The target was a helix-turn-helix transcriptional regulator from Serratia.

Target sequence: MTLISPGYPKGIIVKLYVYSRCSTLIIKAIACIAKAENVHCIDMGDVKNHDGSISSCHGEKDNDCMLIDMRVPDFEFFSSQHFFSMIYRCRIILMPDRFCLPLACCLKNYHANISVLPPFNSIEILKNNFQGIEWLPPGGMALSRSKVNVINDLLGEVSTTVSARKMGVSRKTVYSHRNVAFAKMGIKSKEDMLAKFFS

Starting nanobody (VHH), numbered sequentially rather than by an antibody scheme: QVQLVETGGGLVQAGGSLRLSCAASGNISSIYAMGWFRQAPGKQRELVAAISRGGIIRYADSVKGRFTISRDNTKGSVYLQMNSLKPEDTAVYYCAAVASDSDGSLGRYWGRGTQVTVSS

A model of the two together, with the target as the first chain:
Amino acid sequence: MTLISPGYPKGIIVKLYVYSRCSTLIIKAIACIAKAENVHCIDMGDVKNHDGSISSCHGEKDNDCMLIDMRVPDFEFFSSQHFFSMIYRCRIILMPDRFCLPLACCLKNYHANISVLPPFNSIEILKNNFQGIEWLPPGGMALSRSKVNVINDLLGEVSTTVSARKMGVSRKTVYSHRNVAFAKMGIKSKEDMLAKFFS
Amino acid sequence: QVQLVETGGGLVQAGGSLRLSCAASGNISSIYAMGWFRQAPGKQRELVAAISRGGIIRYADSVKGRFTISRDNTKGSVYLQMNSLKPEDTAVYYCAAVASDSDGSLGRYWGRGTQVTVSS
Repeated sequence: MTLISPGYPKGIIVKLYVYSRCSTLIIKAIACIAKAENVHCIDMGDVKNHDGSISSCHGEKDNDCMLIDMRVPDFEFFSSQHFFSMIYRCRIILMPDRFCLPLACCLKNYHANISVLPPFNSIEILKNNFQGIEWLPPGGMALSRSKVNVINDLLGEVSTTVSARKMGVSRKTVYSHRNVAFAKMGIKSKEDMLAKFFS
Repeated sequence: QVQLVETGGGLVQAGGSLRLSCAASGNISSIYAMGWFRQAPGKQRELVAAISRGGIIRYADSVKGRFTISRDNTKGSVYLQMNSLKPEDTAVYYCAAVASDSDGSLGRYWGRGTQVTVSS
């Protein structure tokens, strides 16, 4: 199923829900920026603990925004169909690490109200552009949905044979998708991806 | 609140074997990966081996073919079988985990380390 988010009216943000497992220092920096903009900042913690609660931001909360910290250990969750469905119609600022940036760009392509922060200087960009993130990632950064699905299958212990059958493609195509996705992510292999969990 | 406890270090002659064990305990919600790092005197801590929740394994080039990592997901434990040990393997070995605690906080947790000394 392809998720295509409809466009939402964009009002001034007055409430920011922060879904992050970063240190309290980073959360406090975001809260300070929000306070300077007269925005009420709410620390929600790990996004995975709020299954279903993200959908409550849709429509009736024009002035609400979610900031979601995307870290590579959580890639499987963020690349899942469940997550794509959960964020449908939500206004979101994604704060990816370096390795999650191609996934964040994929989500932005499917969801009109997603903004993406760079994986470096994100706090400075947020400070200077809080009400309208204008940073543009490098061209060609986004993963296609097919490539996202291949990586999600890999992390979920789905064999290349099963992944190929699910997608209606050859195993060669699955490997090609994996290699292109890893190249965009700056990851050399599945083993290298595991090493990035510790970085 | 996540705690890692290493066992199995010690003194061994070159060519010998050791098996390290590490158990994670405390208020754990999820463990995403576990592994072993080592630090020799005057050197930077380096990855030796890691294993993900889904069974993806990485070894440092210097230990491939000699060391084997395994994991018991139900116990939150990780093991390192170290064969054909060399004096260059002498280091403090640290268990590491990437995990979320019961409050949902993602963290990188480290054990206190266990000494491995390989005599020539």

All structures and binding outcomes here were computed, not measured in experiments.

The first mutant, Leu106→Asp, scored far below the starting design. In the binder's CDR3, Leu106 had rested against the target's Arg21 and Pro73, whereas the mutant could not be placed reliably on the target. Aspartate might seem a natural partner for arginine, but leucine probably supplied a nonpolar surface for the proline ring and the arginine's hydrocarbon stem, which a short, charged side chain cannot do.

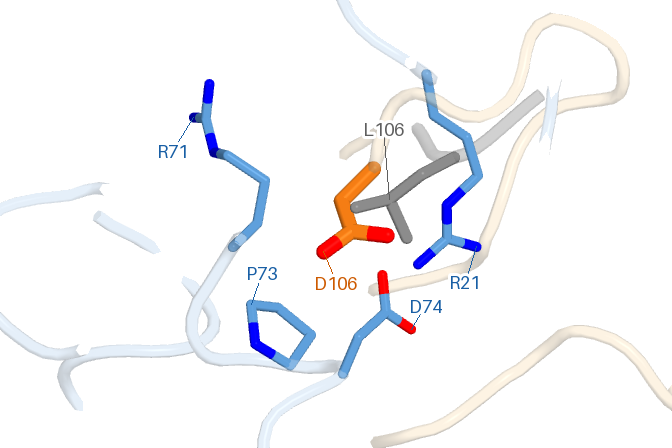
Leu106→Asp on the earlier pose near target Arg21, Arg71, Pro73 and Asp74, with the old side chain gray, the new one orange and target residues blue. In every panel, a dashed line is a polar contact in that particular model; the description keeps to bonds found in a majority of the models.

Arg53→Lys/Leu106→Asp was also much less likely to bind, by the model, than the start. Arg53 in CDR2 had formed a salt bridge with target Glu76, and lysine kept the positive charge, but no dependable pose emerged. Since Leu106→Asp had caused a large drop alone, the mutant said little about lysine except that it offered no rescue.

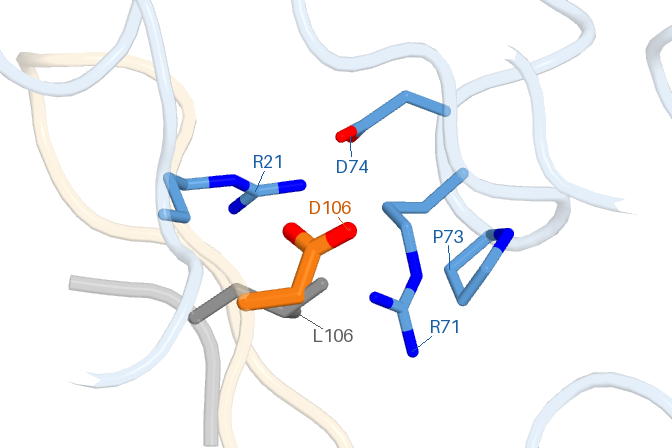
Leu106→Asp from the double mutant, overlaid on the earlier pose beside target Arg21, Arg71, Pro73 and Asp74.

Gly55→Asn/Arg58→Ile scored far below the starting design, still the current lead. In CDR2, Gly55 had only grazed target Glu157, while Arg58 had lain against target Glu191 and Ala195 and paired with Asp192. The mutant's placement was uncertain. Losing a positive charge beside this acidic patch was a plausible cause, although replacing the flexible glycine could also have strained the loop.

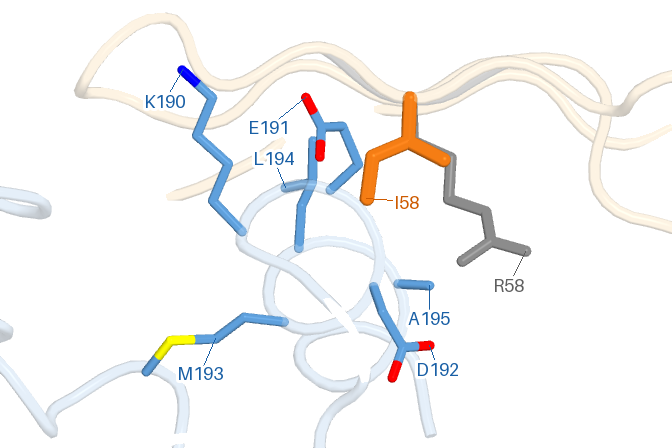
Arg58→Ile on the earlier pose, with the target stretch from Lys190 to Ala195.

With Ile56→Val/Ile57→Thr, the model rated binding much less likely than for the current lead. Ile56 in CDR2 had contacted target Lys190 and Leu194, and Ile57 had only brushed Glu191 and Leu194. Valine is one carbon smaller and may have reached that surface less well, but without a trustworthy pose or separate mutants, neither mutation could be singled out.

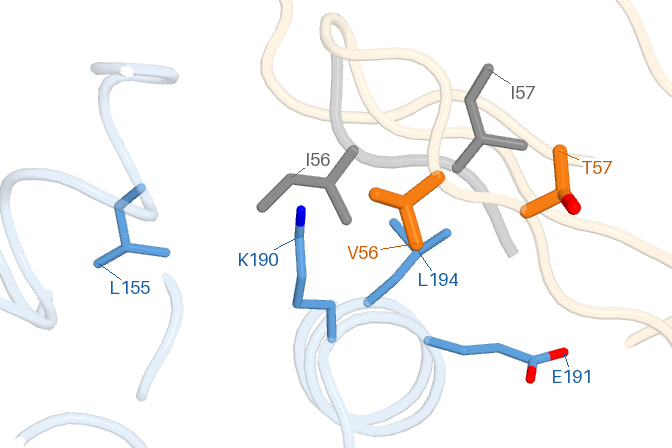
Ile56→Val/Ile57→Thr beside target Leu155, Lys190, Glu191 and Leu194.

Met34→Leu/Ser100→Trp scored below the current lead. Both original residues were marginal to the interface, with Met34 of CDR1 near target Phe198 and Ser100 of CDR3 near target Arg21. The model found no convincing arrangement for the mutant, and those faint contacts did not explain the decline.

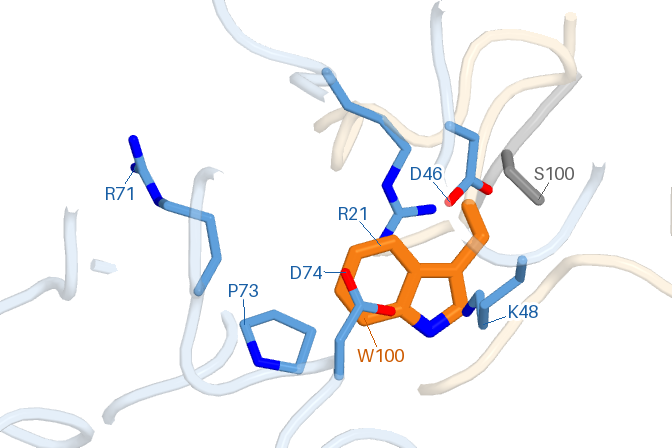
Ser100→Trp overlaid on the earlier pose, among target residues including Arg21, Lys48, Pro73 and Asp74.

Ile51→Tyr/Ala96→Ile came in far below the current lead. Ile51 in CDR2 had hardly reached target Leu194, but Ala96, at the base of CDR3, had sat against target Phe198, as had binder Ala33, Phe37, Ala50 and Val98. The mutant had no reliable pose. A branched isoleucine may have crowded the space for that ring, or the tyrosine may have disturbed the nanobody's own packing.

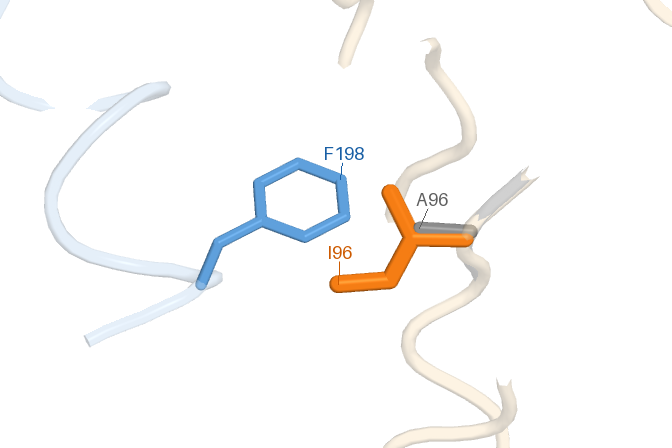
Ala96→Ile on the earlier pose next to target Phe198.

Asp103→Tyr was more likely to bind, by the model, and became the current lead. This CDR3 position made only glancing contact with target Asn49 both before and after, so direct contacts did not account for the gain. Removing a negative charge or altering the loop's preferred shape might have contributed.

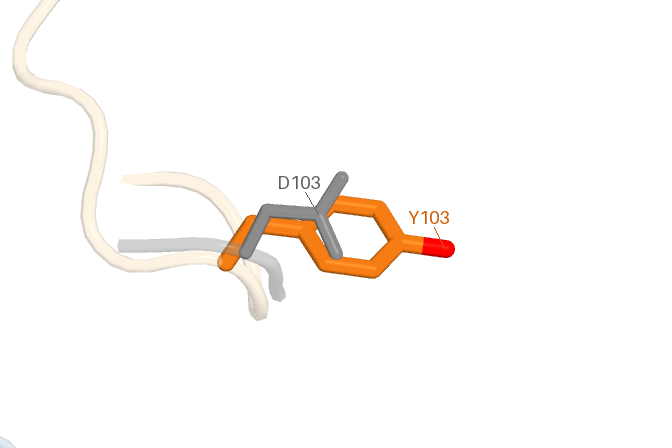
Asp103→Tyr, with no target residue close enough to be drawn.

Made on that new background, Tyr32→Val/Arg58→His scored far below the current lead. Tyr32 in CDR1 had hydrogen-bonded to target Lys48 and Asp74 and leaned on Phe197, while Arg58 had retained its salt bridge to target Asp192. The mutant could not be positioned with confidence. Valine lacks tyrosine's ring and hydroxyl, and histidine is shorter than arginine and mostly neutral, so either mutation could have been costly.

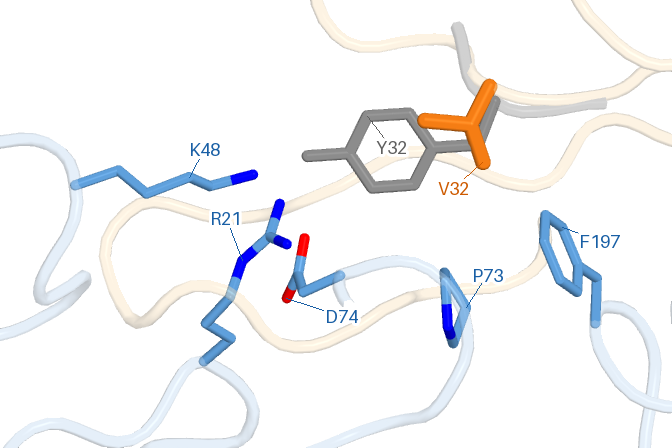
Tyr32→Val on the earlier pose with target Arg21, Lys48, Pro73, Asp74 and Phe197.

By the model, Gly35→Tyr/Ser105→Tyr was much less likely to bind than the current lead. Gly35 in CDR1 had been just within reach of target Phe198, as had Ser105 in CDR3 of target Arg21. No firm pose was obtained. Both mutations put a large ring in place of a very small residue, which suggested crowding without showing where.

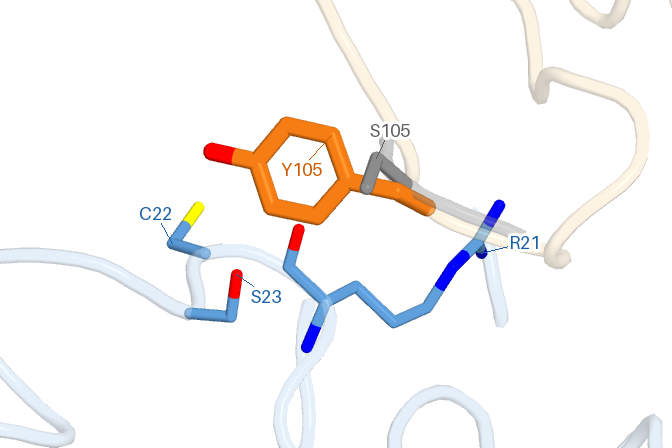
Ser105→Tyr overlaid on the earlier pose near target Arg21, Cys22 and Ser23.

Ala33→Pro/Arg58→Leu scored below the current lead. Ala33 in CDR1 had touched target Phe198, and in a shifted pose proline reached Leu194 and Phe197 as well. Leu58 kept the contact with target Ala195 but lost Glu191 and the Asp192 salt bridge. Elsewhere, binder Leu47 gained target Phe198, while binder Tyr32 traded target Lys48 and Phe197 for Gly156. The added nonpolar contact apparently did not make up for the losses, though the two mutations were not separated.

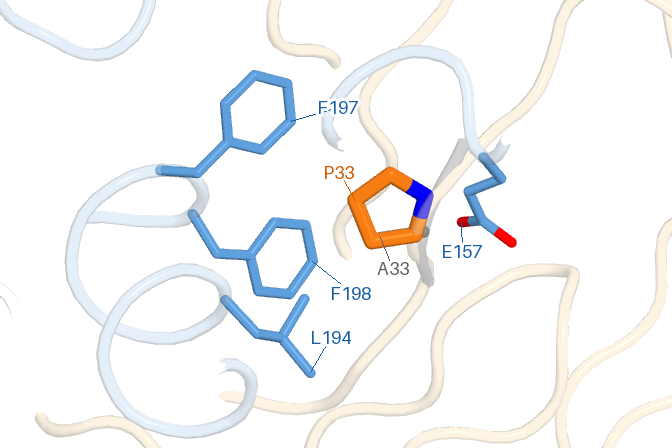
Ala33→Pro with target Glu157, Leu194, Phe197 and Phe198, the old binder laid onto the new pose.

Ser100→Arg/Ser105→Leu scored above the current lead and was carried forward along with Tyr103. Both CDR3 serines had only skimmed target Arg21. The pose moved, with Arg100 forming salt bridges to target Asp74 and Glu76, and Leu105 settling against target Tyr19 and Phe77. Binder Tyr103 also reached target Met44, although some contacts disappeared, including the hydrogen bond from binder Tyr32 to target Lys48. Each new side chain suited its surroundings, a cation beside acids and a hydrophobe beside aromatic rings, so either or both may have helped.

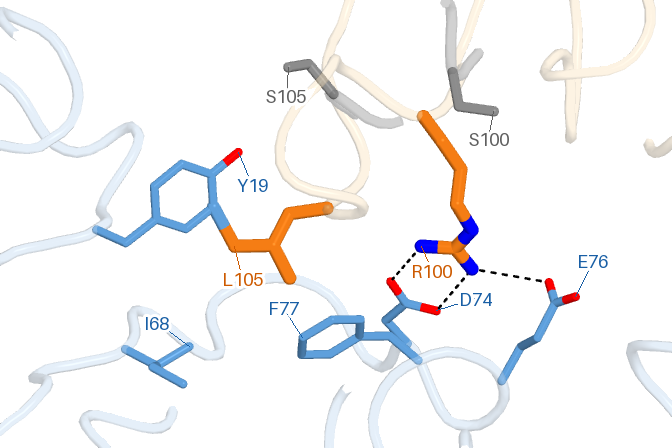
Ser100→Arg/Ser105→Leu with target Tyr19, Ile68, Asp74, Glu76 and Phe77, the old binder laid onto the new pose.

Ser52→Asn/Gly104→Met fell far below the current lead. Ser52 in CDR2 had fitted against target Leu194, and Gly104 in CDR3 had been at the edge of target Phe77. The model gave no credible placement for the mutant. A larger polar amide may have fitted poorly beside the leucine, but an effect of the methionine could not be excluded.

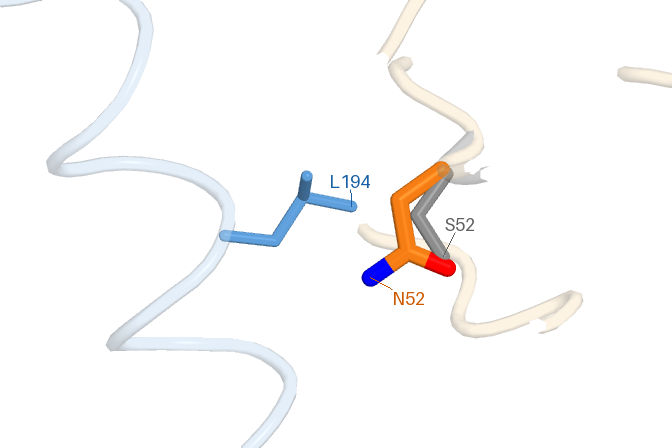
Ser52→Asn on the earlier pose beside target Leu194.

For Gly104→Arg/Gly107→Asn, binding was more likely by the model, and this mutant became the current lead. Gly104 had scarcely met target Phe77, and Gly107 had no consistent target contact. Arg104 lay against target Phe77 and His82 and hydrogen-bonded to the histidine, while Asn107 hydrogen-bonded to target Tyr19 and contacted Arg21. The pair probably helped by placing side chains where CDR3 had offered only backbone.

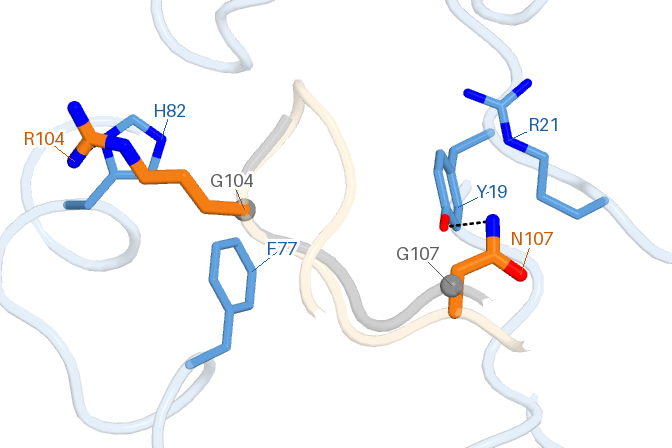
Gly104→Arg/Gly107→Asn with target Tyr19, Arg21, Phe77 and His82.

The single mutation Arg104→Thr scored below the current lead. Threonine only brushed target Gly52 and Phe77, giving up the arginine's close packing and its hydrogen bond to target His82. Neighbouring binder Tyr103 also lost contact with target Gly52. This supported a contribution from Arg104 itself, probably because its long side chain could both lie along the rings and donate a hydrogen bond.

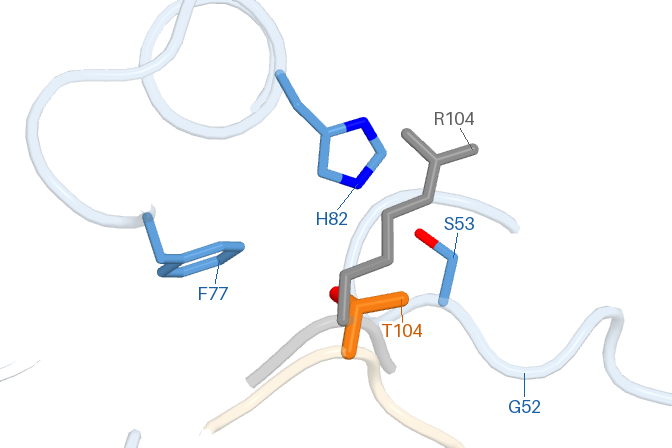
Arg104→Thr near target Gly52, Ser53, Phe77 and His82.

Asp101→Tyr/Leu106→Asn was less likely to bind than the current lead, according to the model. In CDR3, Asp101 had hydrogen-bonded to target Tyr19 and formed a salt bridge with Arg21. In a shifted pose, Tyr101 instead lay against target Glu76, Phe77 and Ser80, with a backbone hydrogen bond to Glu76. Leu106 had contacted target Val72, Asp74 and Phe197, whereas Asn106 found no stable partner. Binder Ser52 and Ile56 also came away from target Leu194. The result agreed with a preference for a hydrophobe at 106, though the lost charge pair may have mattered too.

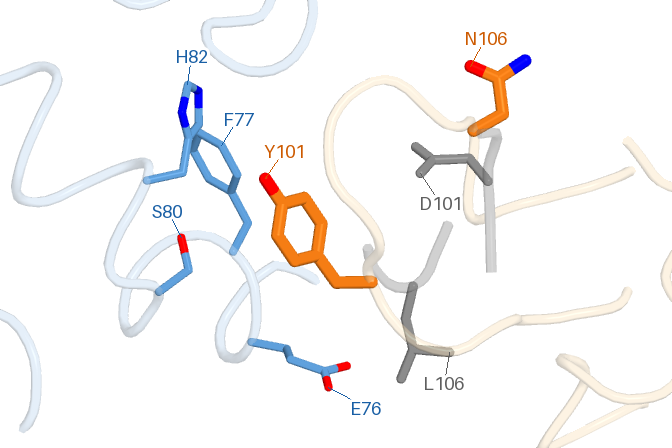
Asp101→Tyr/Leu106→Asn with target Glu76, Phe77, Ser80 and His82, the old binder laid onto the new pose.

Arg53→Ser/Arg104→Thr scored far below the current lead. By this stage Arg53 was paired with target Glu157, and serine reduced that salt bridge to a hydrogen bond. Thr104 again lost target His82 and only grazed Glu76 and Phe77. Binder Arg100 also lost its salt bridge to target Asp74, and binder Asp101 its hydrogen bond to target Tyr19. Because Arg104→Thr alone had cost less, the further drop suggested that the charge or reach of Arg53 mattered, at least on this background.

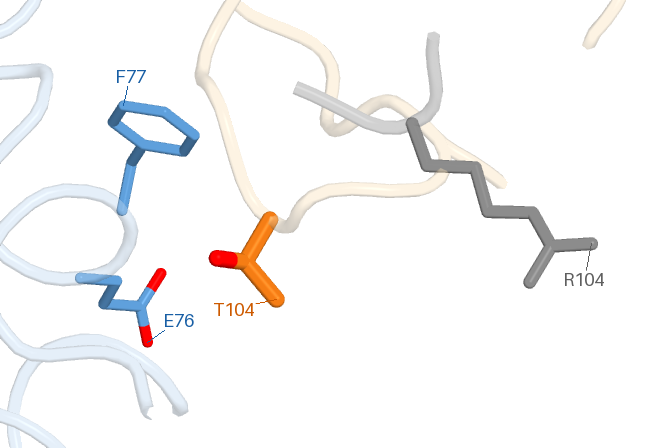
Arg104→Thr from the double mutant near target Glu76 and Phe77, the old binder laid onto the new pose.

Ala33→Asn left the nanobody less likely to bind, by the model, than the current lead. Asparagine kept alanine's contact with target Phe198 and added Leu194, but binder Ser52 and Ile56 lost their own contacts with that leucine, and binder Asp101 no longer hydrogen-bonded to target Tyr19. A larger, polar group in this nonpolar patch seemed to displace its neighbours.

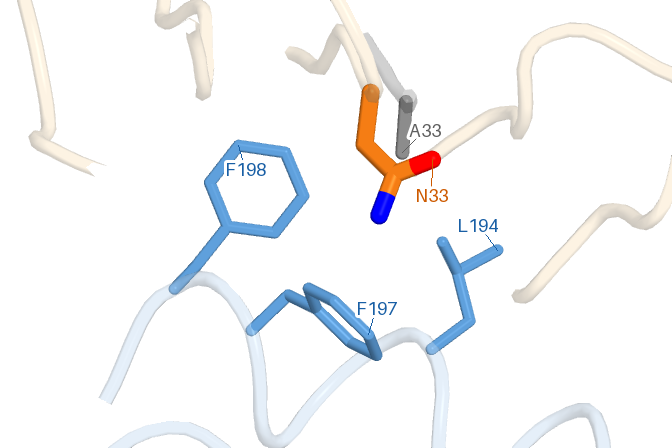
Ala33→Asn beside target Leu194, Phe197 and Phe198.

The best design overall was Ser100→Arg/Asp103→Tyr/Gly104→Arg/Ser105→Leu/Gly107→Asn, with every retained mutation in CDR3. It scored far above the start, and its interface was predicted with confidence.

Final sequence: QVQLVETGGGLVQAGGSLRLSCAASGNISSIYAMGWFRQAPGKQRELVAAISRGGIIRYADSVKGRFTISRDNTKGSVYLQMNSLKPEDTAVYYCAAVARDSYRLLNRYWGRGTQVTVSS

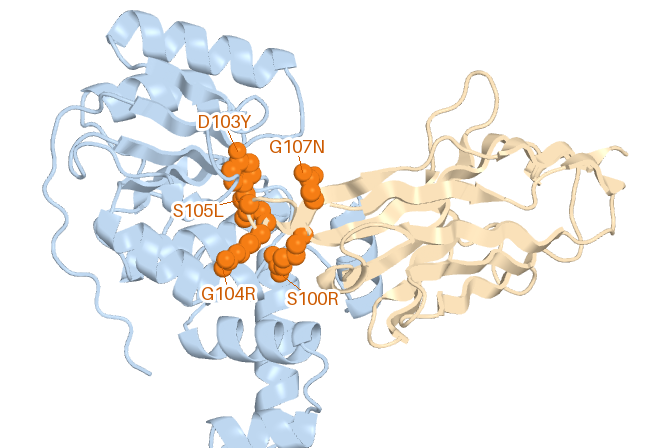
The whole final complex, with the target pale blue, the binder pale orange and the side chains that differ from the start as orange spheres.

The predictions favored a binder that enclosed the target's Leu194, Phe197 and Phe198 in a mostly nonpolar surface. Small binder residues (Ala33, Ala50, Ser52 and Ala96) appeared to leave room for them, while Tyr32, Phe37, Ile56 and Val98 supplied aromatic and aliphatic contact, and Arg108 met target Phe198 and Ser199. Around this patch, the favored charges were complementary: binder Arg53 faced target Glu157, Arg58 faced Asp192, Arg100 faced Asp74 and Glu76, and Asp101 faced Arg21.

In CDR3, the model also preferred leucines at 105 and 106, the first against target Tyr19, Ile54 and Phe77 and the second against Val72 and Phe197. It favored a long hydrogen-bond donor at 104 for target His82, and a tyrosine at 103, which ended up against target Tyr19, Met44 and Gly52 to Ile54. Binder Asn107 added a hydrogen bond to target Tyr19, though like Arg100 and Leu105 it was never tested alone. The clearest things to avoid were aspartate at 106, threonine at 104 and asparagine at 33. On the weaker evidence of paired mutations, the predictions also disfavored removing the CDR2 arginines or enlarging the small binder residues around target Leu194 and Phe198.